The binder covers a patch of loops, bordered by helix and strand, on a HeH/LEM domain-containing protein from Alcaligenaceae. This surface mixes aromatic and charged side chains with exposed backbone, and the binder is a helical miniprotein of 85 residues. All structures and binding outcomes here are computed, not measured in experiments.

Target sequence: MKIKALWGFRGDAKKLGKGDGRVRAGDTFDNADPEYGHALVGKGLVEELDGGKASQRAAADMTPAQLKKALAEKNIAIPEGATKEQLAALLDGAGAQ

Starting binder: SNVMLRVERELARLKTPALRQRLARKLKAADPALFRRFEEYMYDYYEENGRTAEQSTNFPVVMAAAMRRLSERDQRTVLEVLKQV

Each round alters the baseline, the best design so far, and only an improvement replaces it. Substitutions are always in the binder.

## Round 1: Position 40

Problem: The starting design has no reliable placement on the target, so its contacts are unknown. Does E to D at position 40, in helix 3, help?

Solution: The shorter acid is predicted to make little difference. The placement stays uncertain and the baseline stands.

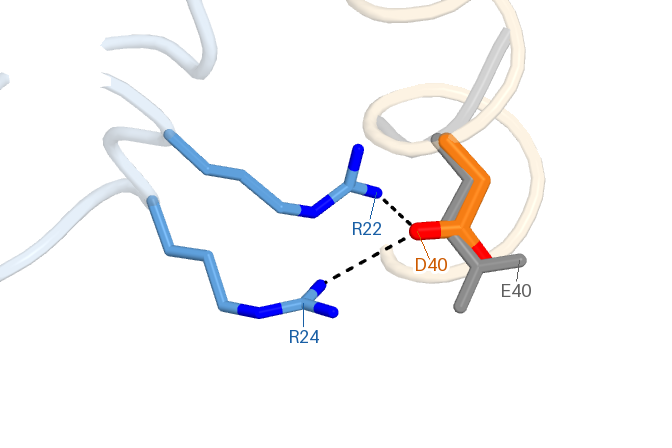
E to D at position 40 near target R22 and R24, with the old side chain gray, the new one orange and target residues blue. Only one of the repeated predictions is pictured each time, with dashes for its possible hydrogen bonds; the text counts only contacts that most of the models share.

## Round 2: Position 39

Problem: The neighboring E39 also has no known partners. What does E to F at position 39 do?

Solution: It is predicted to be harmful. With the binder still unplaced, no contacts explain why.

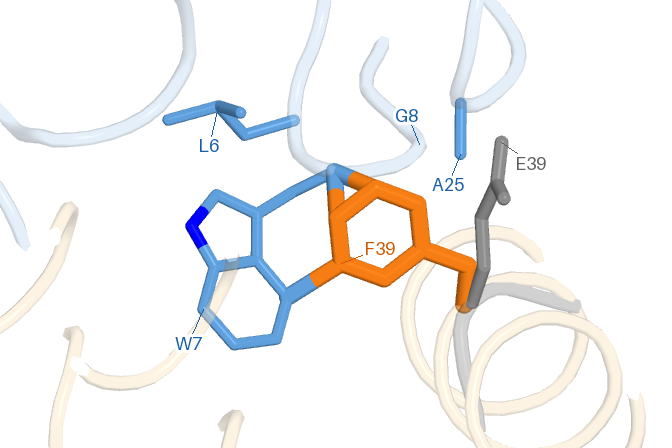
E to F at position 39, with target L6, W7, G8 and A25.

## Round 3: Position 54

Problem: Binder E54 lies in the loop after helix 3, its contacts likewise unknown. Does E to D at position 54 matter?

Solution: The change is predicted to be harmless, but it settles no binding arrangement and is not kept.

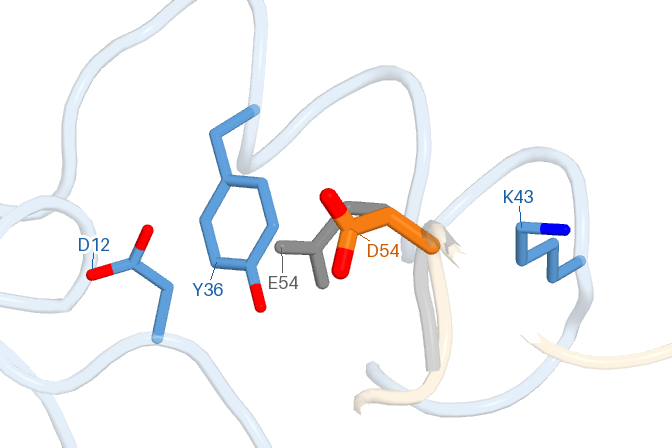
E to D at position 54, with target D12, Y36 and K43.

## Round 4: Position 56

Problem: In the same loop, S56 has no established partner. How does S to V at position 56 fare?

Solution: The variant is predicted to bind more tightly and becomes the baseline. The binder now docks convincingly, its V56 backbone hydrogen bonding to target K43. Branched valine may help by restricting the loop's shape.

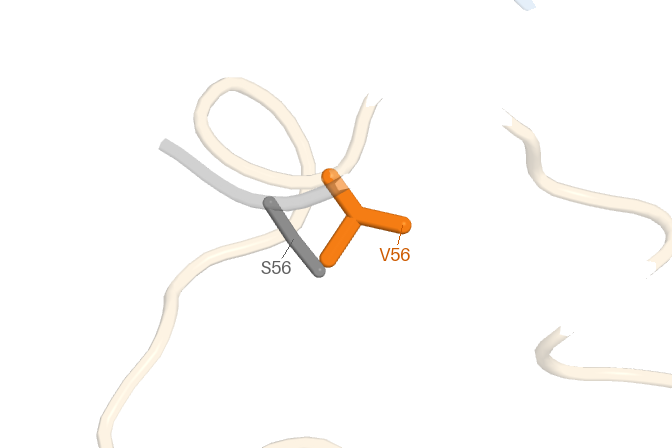
S to V at position 56, with no target residue close enough to draw.

## Round 5: Positions 46 and 51

Problem: Y46 in helix 3 rests against target F9 and R10, while the binder's loop residue R51 grazes that same arginine. What follows from Y to T at position 46 with R to K at position 51?

Solution: The pair is predicted to be harmful, and the docking becomes uncertain. Losing the aromatic ring's packing is a plausible cause, though neither substitution is tested alone.

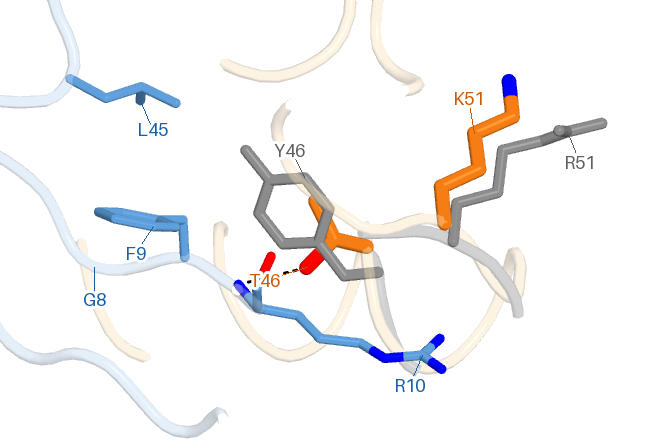
Y to T at position 46 and R to K at position 51, with target F9 and R10.

## Round 6: Positions 39 and 59

Problem: Binder E39 hydrogen bonds to the backbone of target G8 and A25 and touches R24. F59, in helix 4, meets target W7 and L45. What about E to L at position 39 with F to Y at position 59?

Solution: This design is predicted to bind far more weakly and has no dependable placement. Leucine cannot make glutamate's side-chain hydrogen bonds, and tyrosine brings a hydroxyl to a greasy contact. Either could contribute.

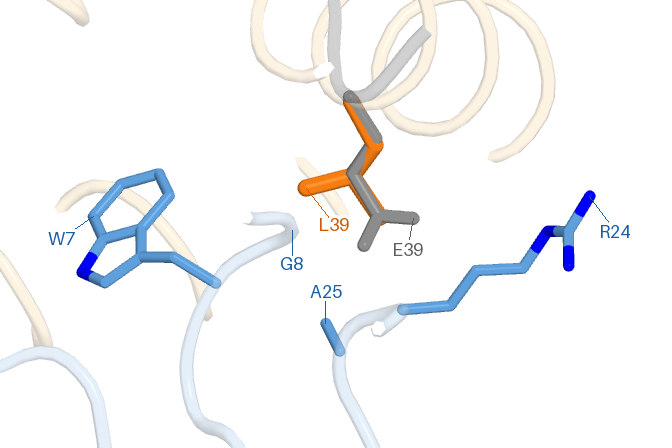
E to L at position 39, with target W7, G8, R24 and A25.

## Round 7: Positions 28 and 35

Problem: K28 in helix 2 brushes target A25, and F35 in helix 3 lies against target W7 and A25. Do K to H at position 28 and F to I at position 35 suit this patch?

Solution: Together they are predicted to be harmful, leaving the binder's position unresolved. Isoleucine may fit the tryptophan less well than a flat ring does, but the two effects cannot be separated.

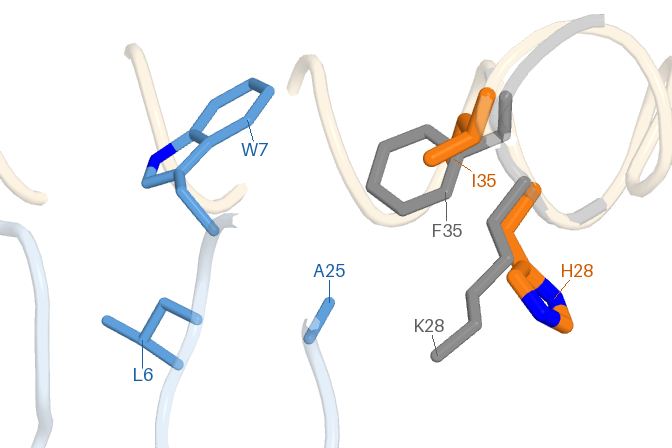
K to H at position 28 and F to I at position 35, with target L6, W7 and A25.

## Round 8: Position 35

Problem: Binder F35 still contacts target W7 and A25. What happens with F to H at position 35?

Solution: Histidine is predicted to be helpful and is kept. It packs against target W7 and hydrogen bonds to the L6 backbone, suggesting that a polar ring suits this spot. Binder R20 and Q21 also gain hydrogen bonds to the target backbone, at K43 and V46 respectively.

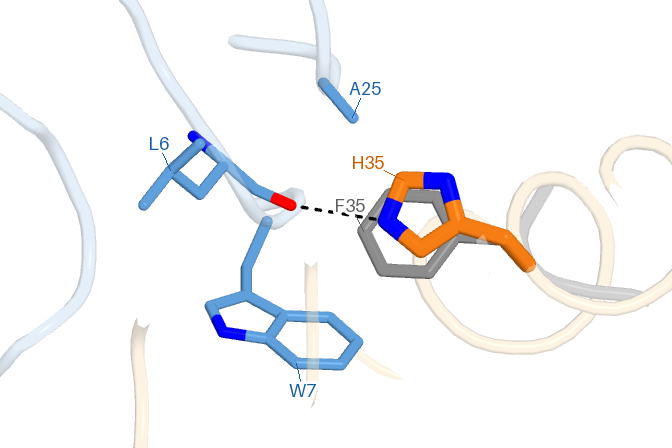
F to H at position 35, with target L6, W7 and A25.

## Round 9: Position 39

Problem: Binder E39 now touches target W7, R24 and A25 and bonds to the backbone of G8 and A25. How does E to S at position 39 compare?

Solution: The serine variant is predicted to bind more tightly and takes over as baseline. S39 retains only the contact with target W7, while binder E40 gains a salt bridge to target R24. A small residue may leave room for that pairing, consistent with the poor showing of the phenylalanine and leucine variants.

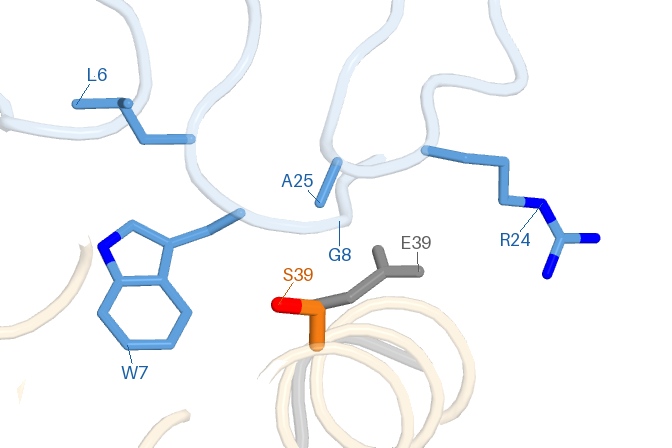
E to S at position 39, with target W7, G8, R24 and A25.

## Round 10: Position 20

Problem: R20 in helix 2 hydrogen bonds to the backbone of target K43 and touches G44. What does R to L at position 20 change?

Solution: It is predicted to be harmless but no gain, so arginine stays. Leucine still touches target G44, and its backbone bonds to target W7, perhaps offsetting the lost bond.

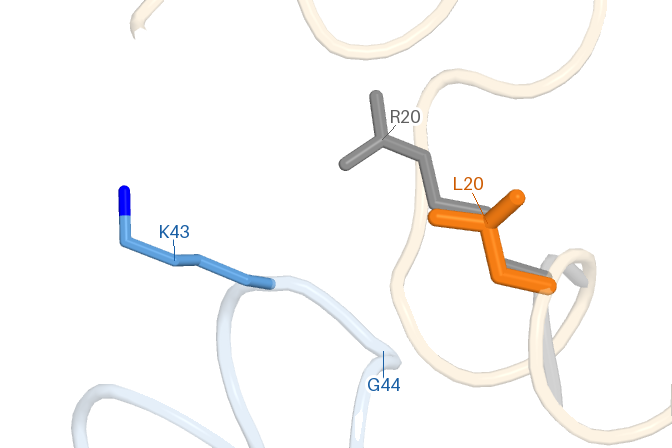
R to L at position 20, with target K43 and G44.

## Round 11: Positions 17 and 40

Problem: P17 in helix 2 sits against target G42, and binder E40 pairs with target R24. What comes of P to L at position 17 with E to R at position 40?

Solution: The combination is predicted to bind more weakly. Leucine meets target V41 instead, and the new arginine finds no lasting partner. Losing the salt bridge through charge reversal probably matters, although leucine may share the blame.

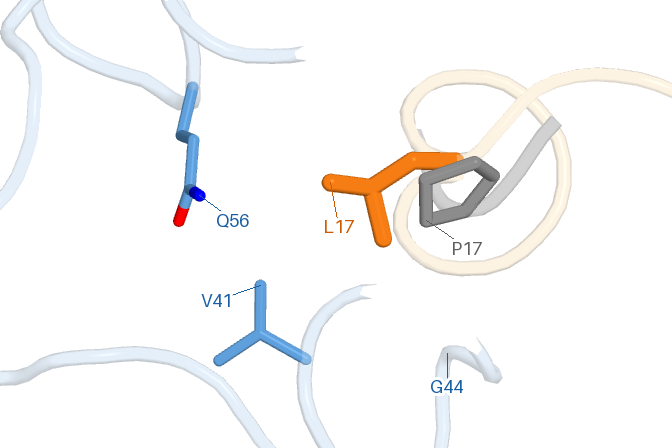
P to L at position 17, with target V41, G44 and Q56.

## Round 12: Position 53

Problem: The binder's loop residue A53 touches target F9, and its backbone bonds to target R10 and K43. How does A to M at position 53 turn out?

Solution: Methionine is predicted to be harmful, despite new packing against target Y36, L40, K43 and L45. The backbone bonds from binder positions 53 and 56 to target K43 both disappear, so the added bulk may displace the loop.

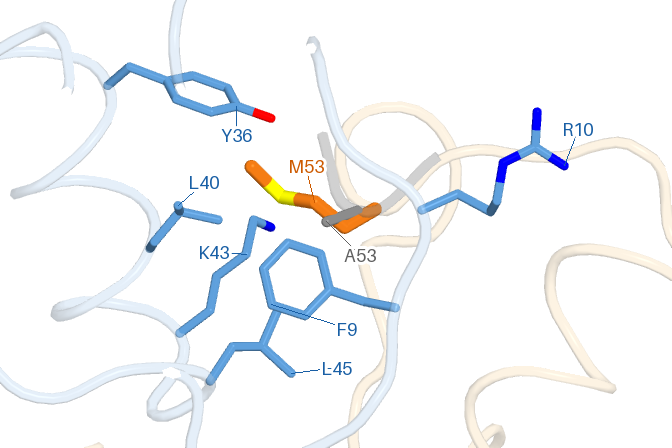
A to M at position 53, with target F9, Y36, L40, K43 and L45.

## Round 13: Position 3

Problem: V3 in helix 1 makes no persistent target contact. Does V to I at position 3 have an effect?

Solution: Predicted binding is about the same, and valine stays. Isoleucine does not engage the target either, which probably explains the result.

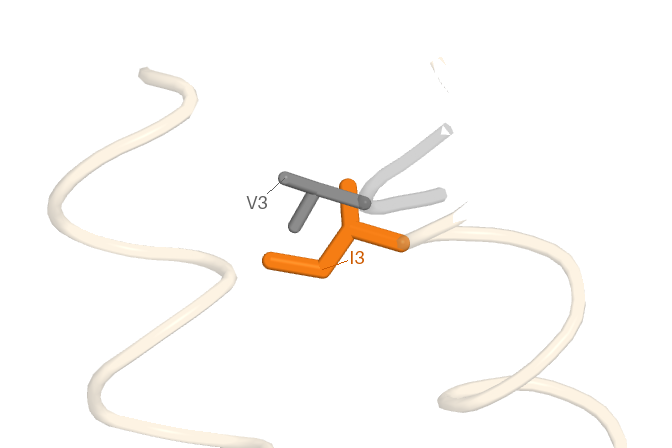
V to I at position 3, with no target residue close enough to draw.

## Round 14: Positions 40 and 43

Problem: Binder E40 pairs with target R24. Binder Y43 covers target G8, F9, R10, R22 and R24, hydrogen bonding to R22. What of E to D at position 40 with Y to E at position 43?

Solution: The pair is predicted to be helpful, and both carry forward. D40 keeps the salt bridge to target R24, while E43 forms bridges to target R10 and R22. Acids plausibly complement this arginine cluster, though neither substitution can take sole credit.

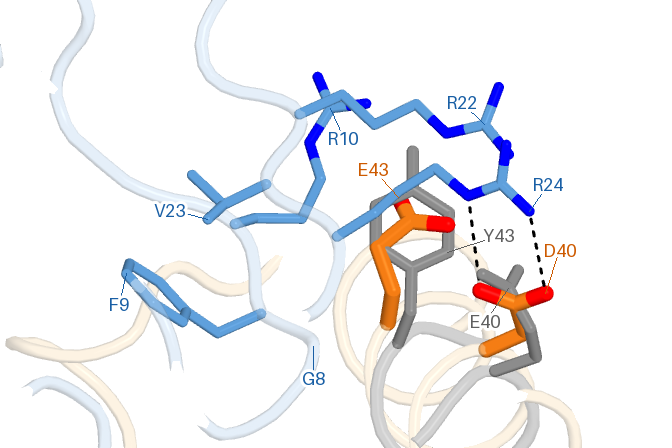
E to D at position 40 and Y to E at position 43, with target R10, R22 and R24.

## Round 15: Position 17

Problem: Binder P17 still leans on target G42. What does P to G at position 17 do?

Solution: With glycine, the design is predicted to bind more tightly and becomes the baseline. G17 makes a backbone-to-backbone hydrogen bond with target G42. Glycine has the amide hydrogen that proline lacks, and its small size may allow a closer approach.

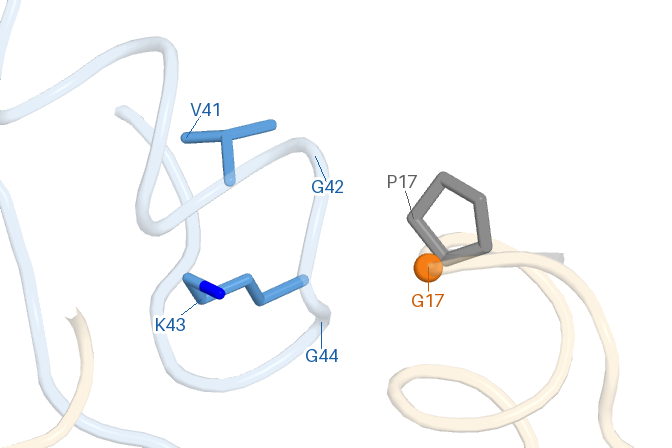
P to G at position 17, with target V41, G42, K43 and G44.

## Round 16: Positions 24 and 43

Problem: A24 in helix 2 nestles against target L6 and W7. Binder E43 now touches target G8 and F9 and pairs with R22. How do A to L at position 24 and E to D at position 43 fare?

Solution: They are predicted to be very harmful, and no trustworthy docking remains. Leucine may crowd the target, or the shorter acid may fall short of its partner.

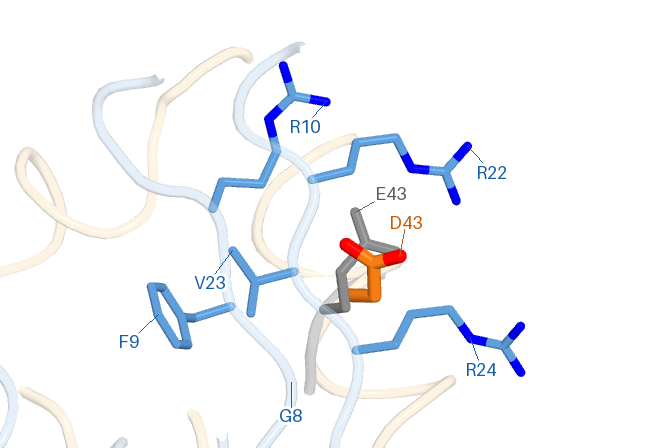
E to D at position 43, with target G8, F9, R10 and R22.

## Round 17: Positions 24 and 28

Problem: Binder A24 contacts target L6 and W7, while binder K28 sits near the like-charged target K4. What about A to V at position 24 with K to R at position 28?

Solution: This variant is predicted to bind much more weakly. Both new residues keep the same neighbors, but binder R20 loses its backbone bond to target W7, and binder R25 its salt bridge to target E47. Although other contacts form, extra bulk at position 24 may shift helix 2. That would fit the previous round, but neither round isolates it.

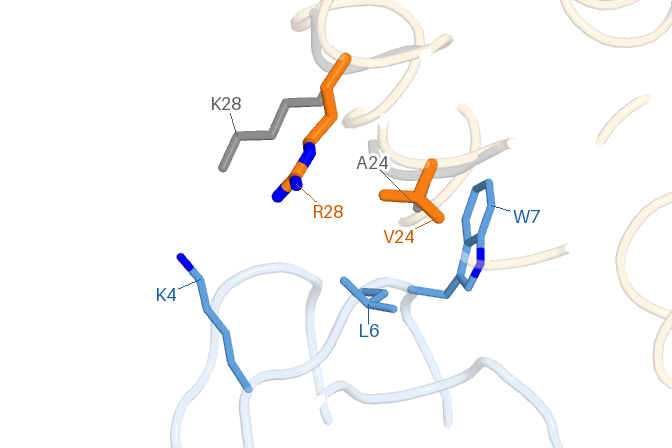
A to V at position 24 and K to R at position 28, with target K4, L6 and W7.

## Round 18: Positions 43 and 59

Problem: Binder E43 contacts target G8, F9 and R22, and binder F59 now touches only target L45. What follows from E to Y at position 43 with F to M at position 59?

Solution: The pair is predicted to be helpful and is kept. Tyrosine trades the salt bridge to target R22 for a hydrogen bond and broader packing, while methionine reaches target K43 and L45. Binder S39 also gains a bond to the backbone of target G8. A closer overall fit may explain the gain, with each substitution's share unknown.

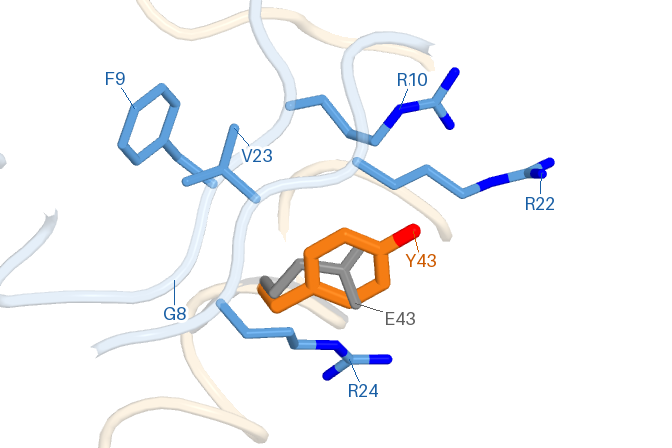
E to Y at position 43, with target G8, F9, R10, R22 and R24.

## What the predictions favor

The round 18 design is the best overall and is predicted to bind far more tightly than the start. It carries G17, H35, S39, D40, V56 and M59, with position 43 back at its original tyrosine.

Final binder: SNVMLRVERELARLKTGALRQRLARKLKAADPALHRRFSDYMYDYYEENGRTAEQVTNMPVVMAAAMRRLSERDQRTVLEVLKQV

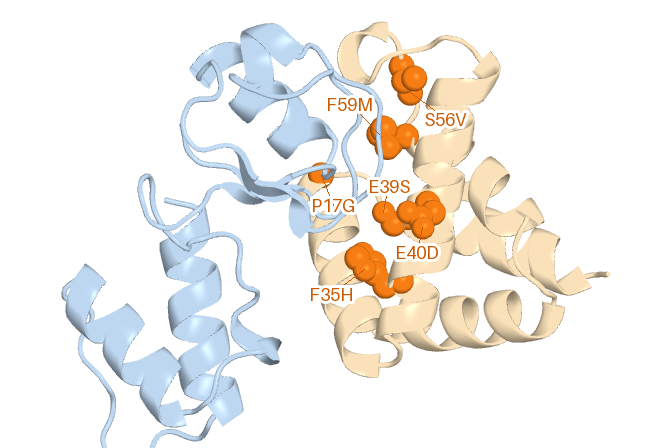
The final complex, with the target pale blue, the binder pale orange and side chains that differ from the start as orange spheres.

In the modelled interface, binder L23, A24, H35, F38, S39, M42 and M63 surround target W7. Here the predictions favor a polar ring at position 35 and small side chains at 39 and probably 24. Across target F9 and the nearby arginines, they favor aromatic packing from binder Y43 and Y46 and an acid at 40, though glutamate is also accommodated at 43.

Along target G42 to L45, the predictions favor glycine at binder position 17, alanine at 53 and valine at 56, all making backbone hydrogen bonds, with flexible methionine a plausible fit at 59. They argue against bulk at 39 or 53 and, less certainly because the substitutions come in pairs, against enlarging 24, placing a positive charge at 40 or removing the ring at 46.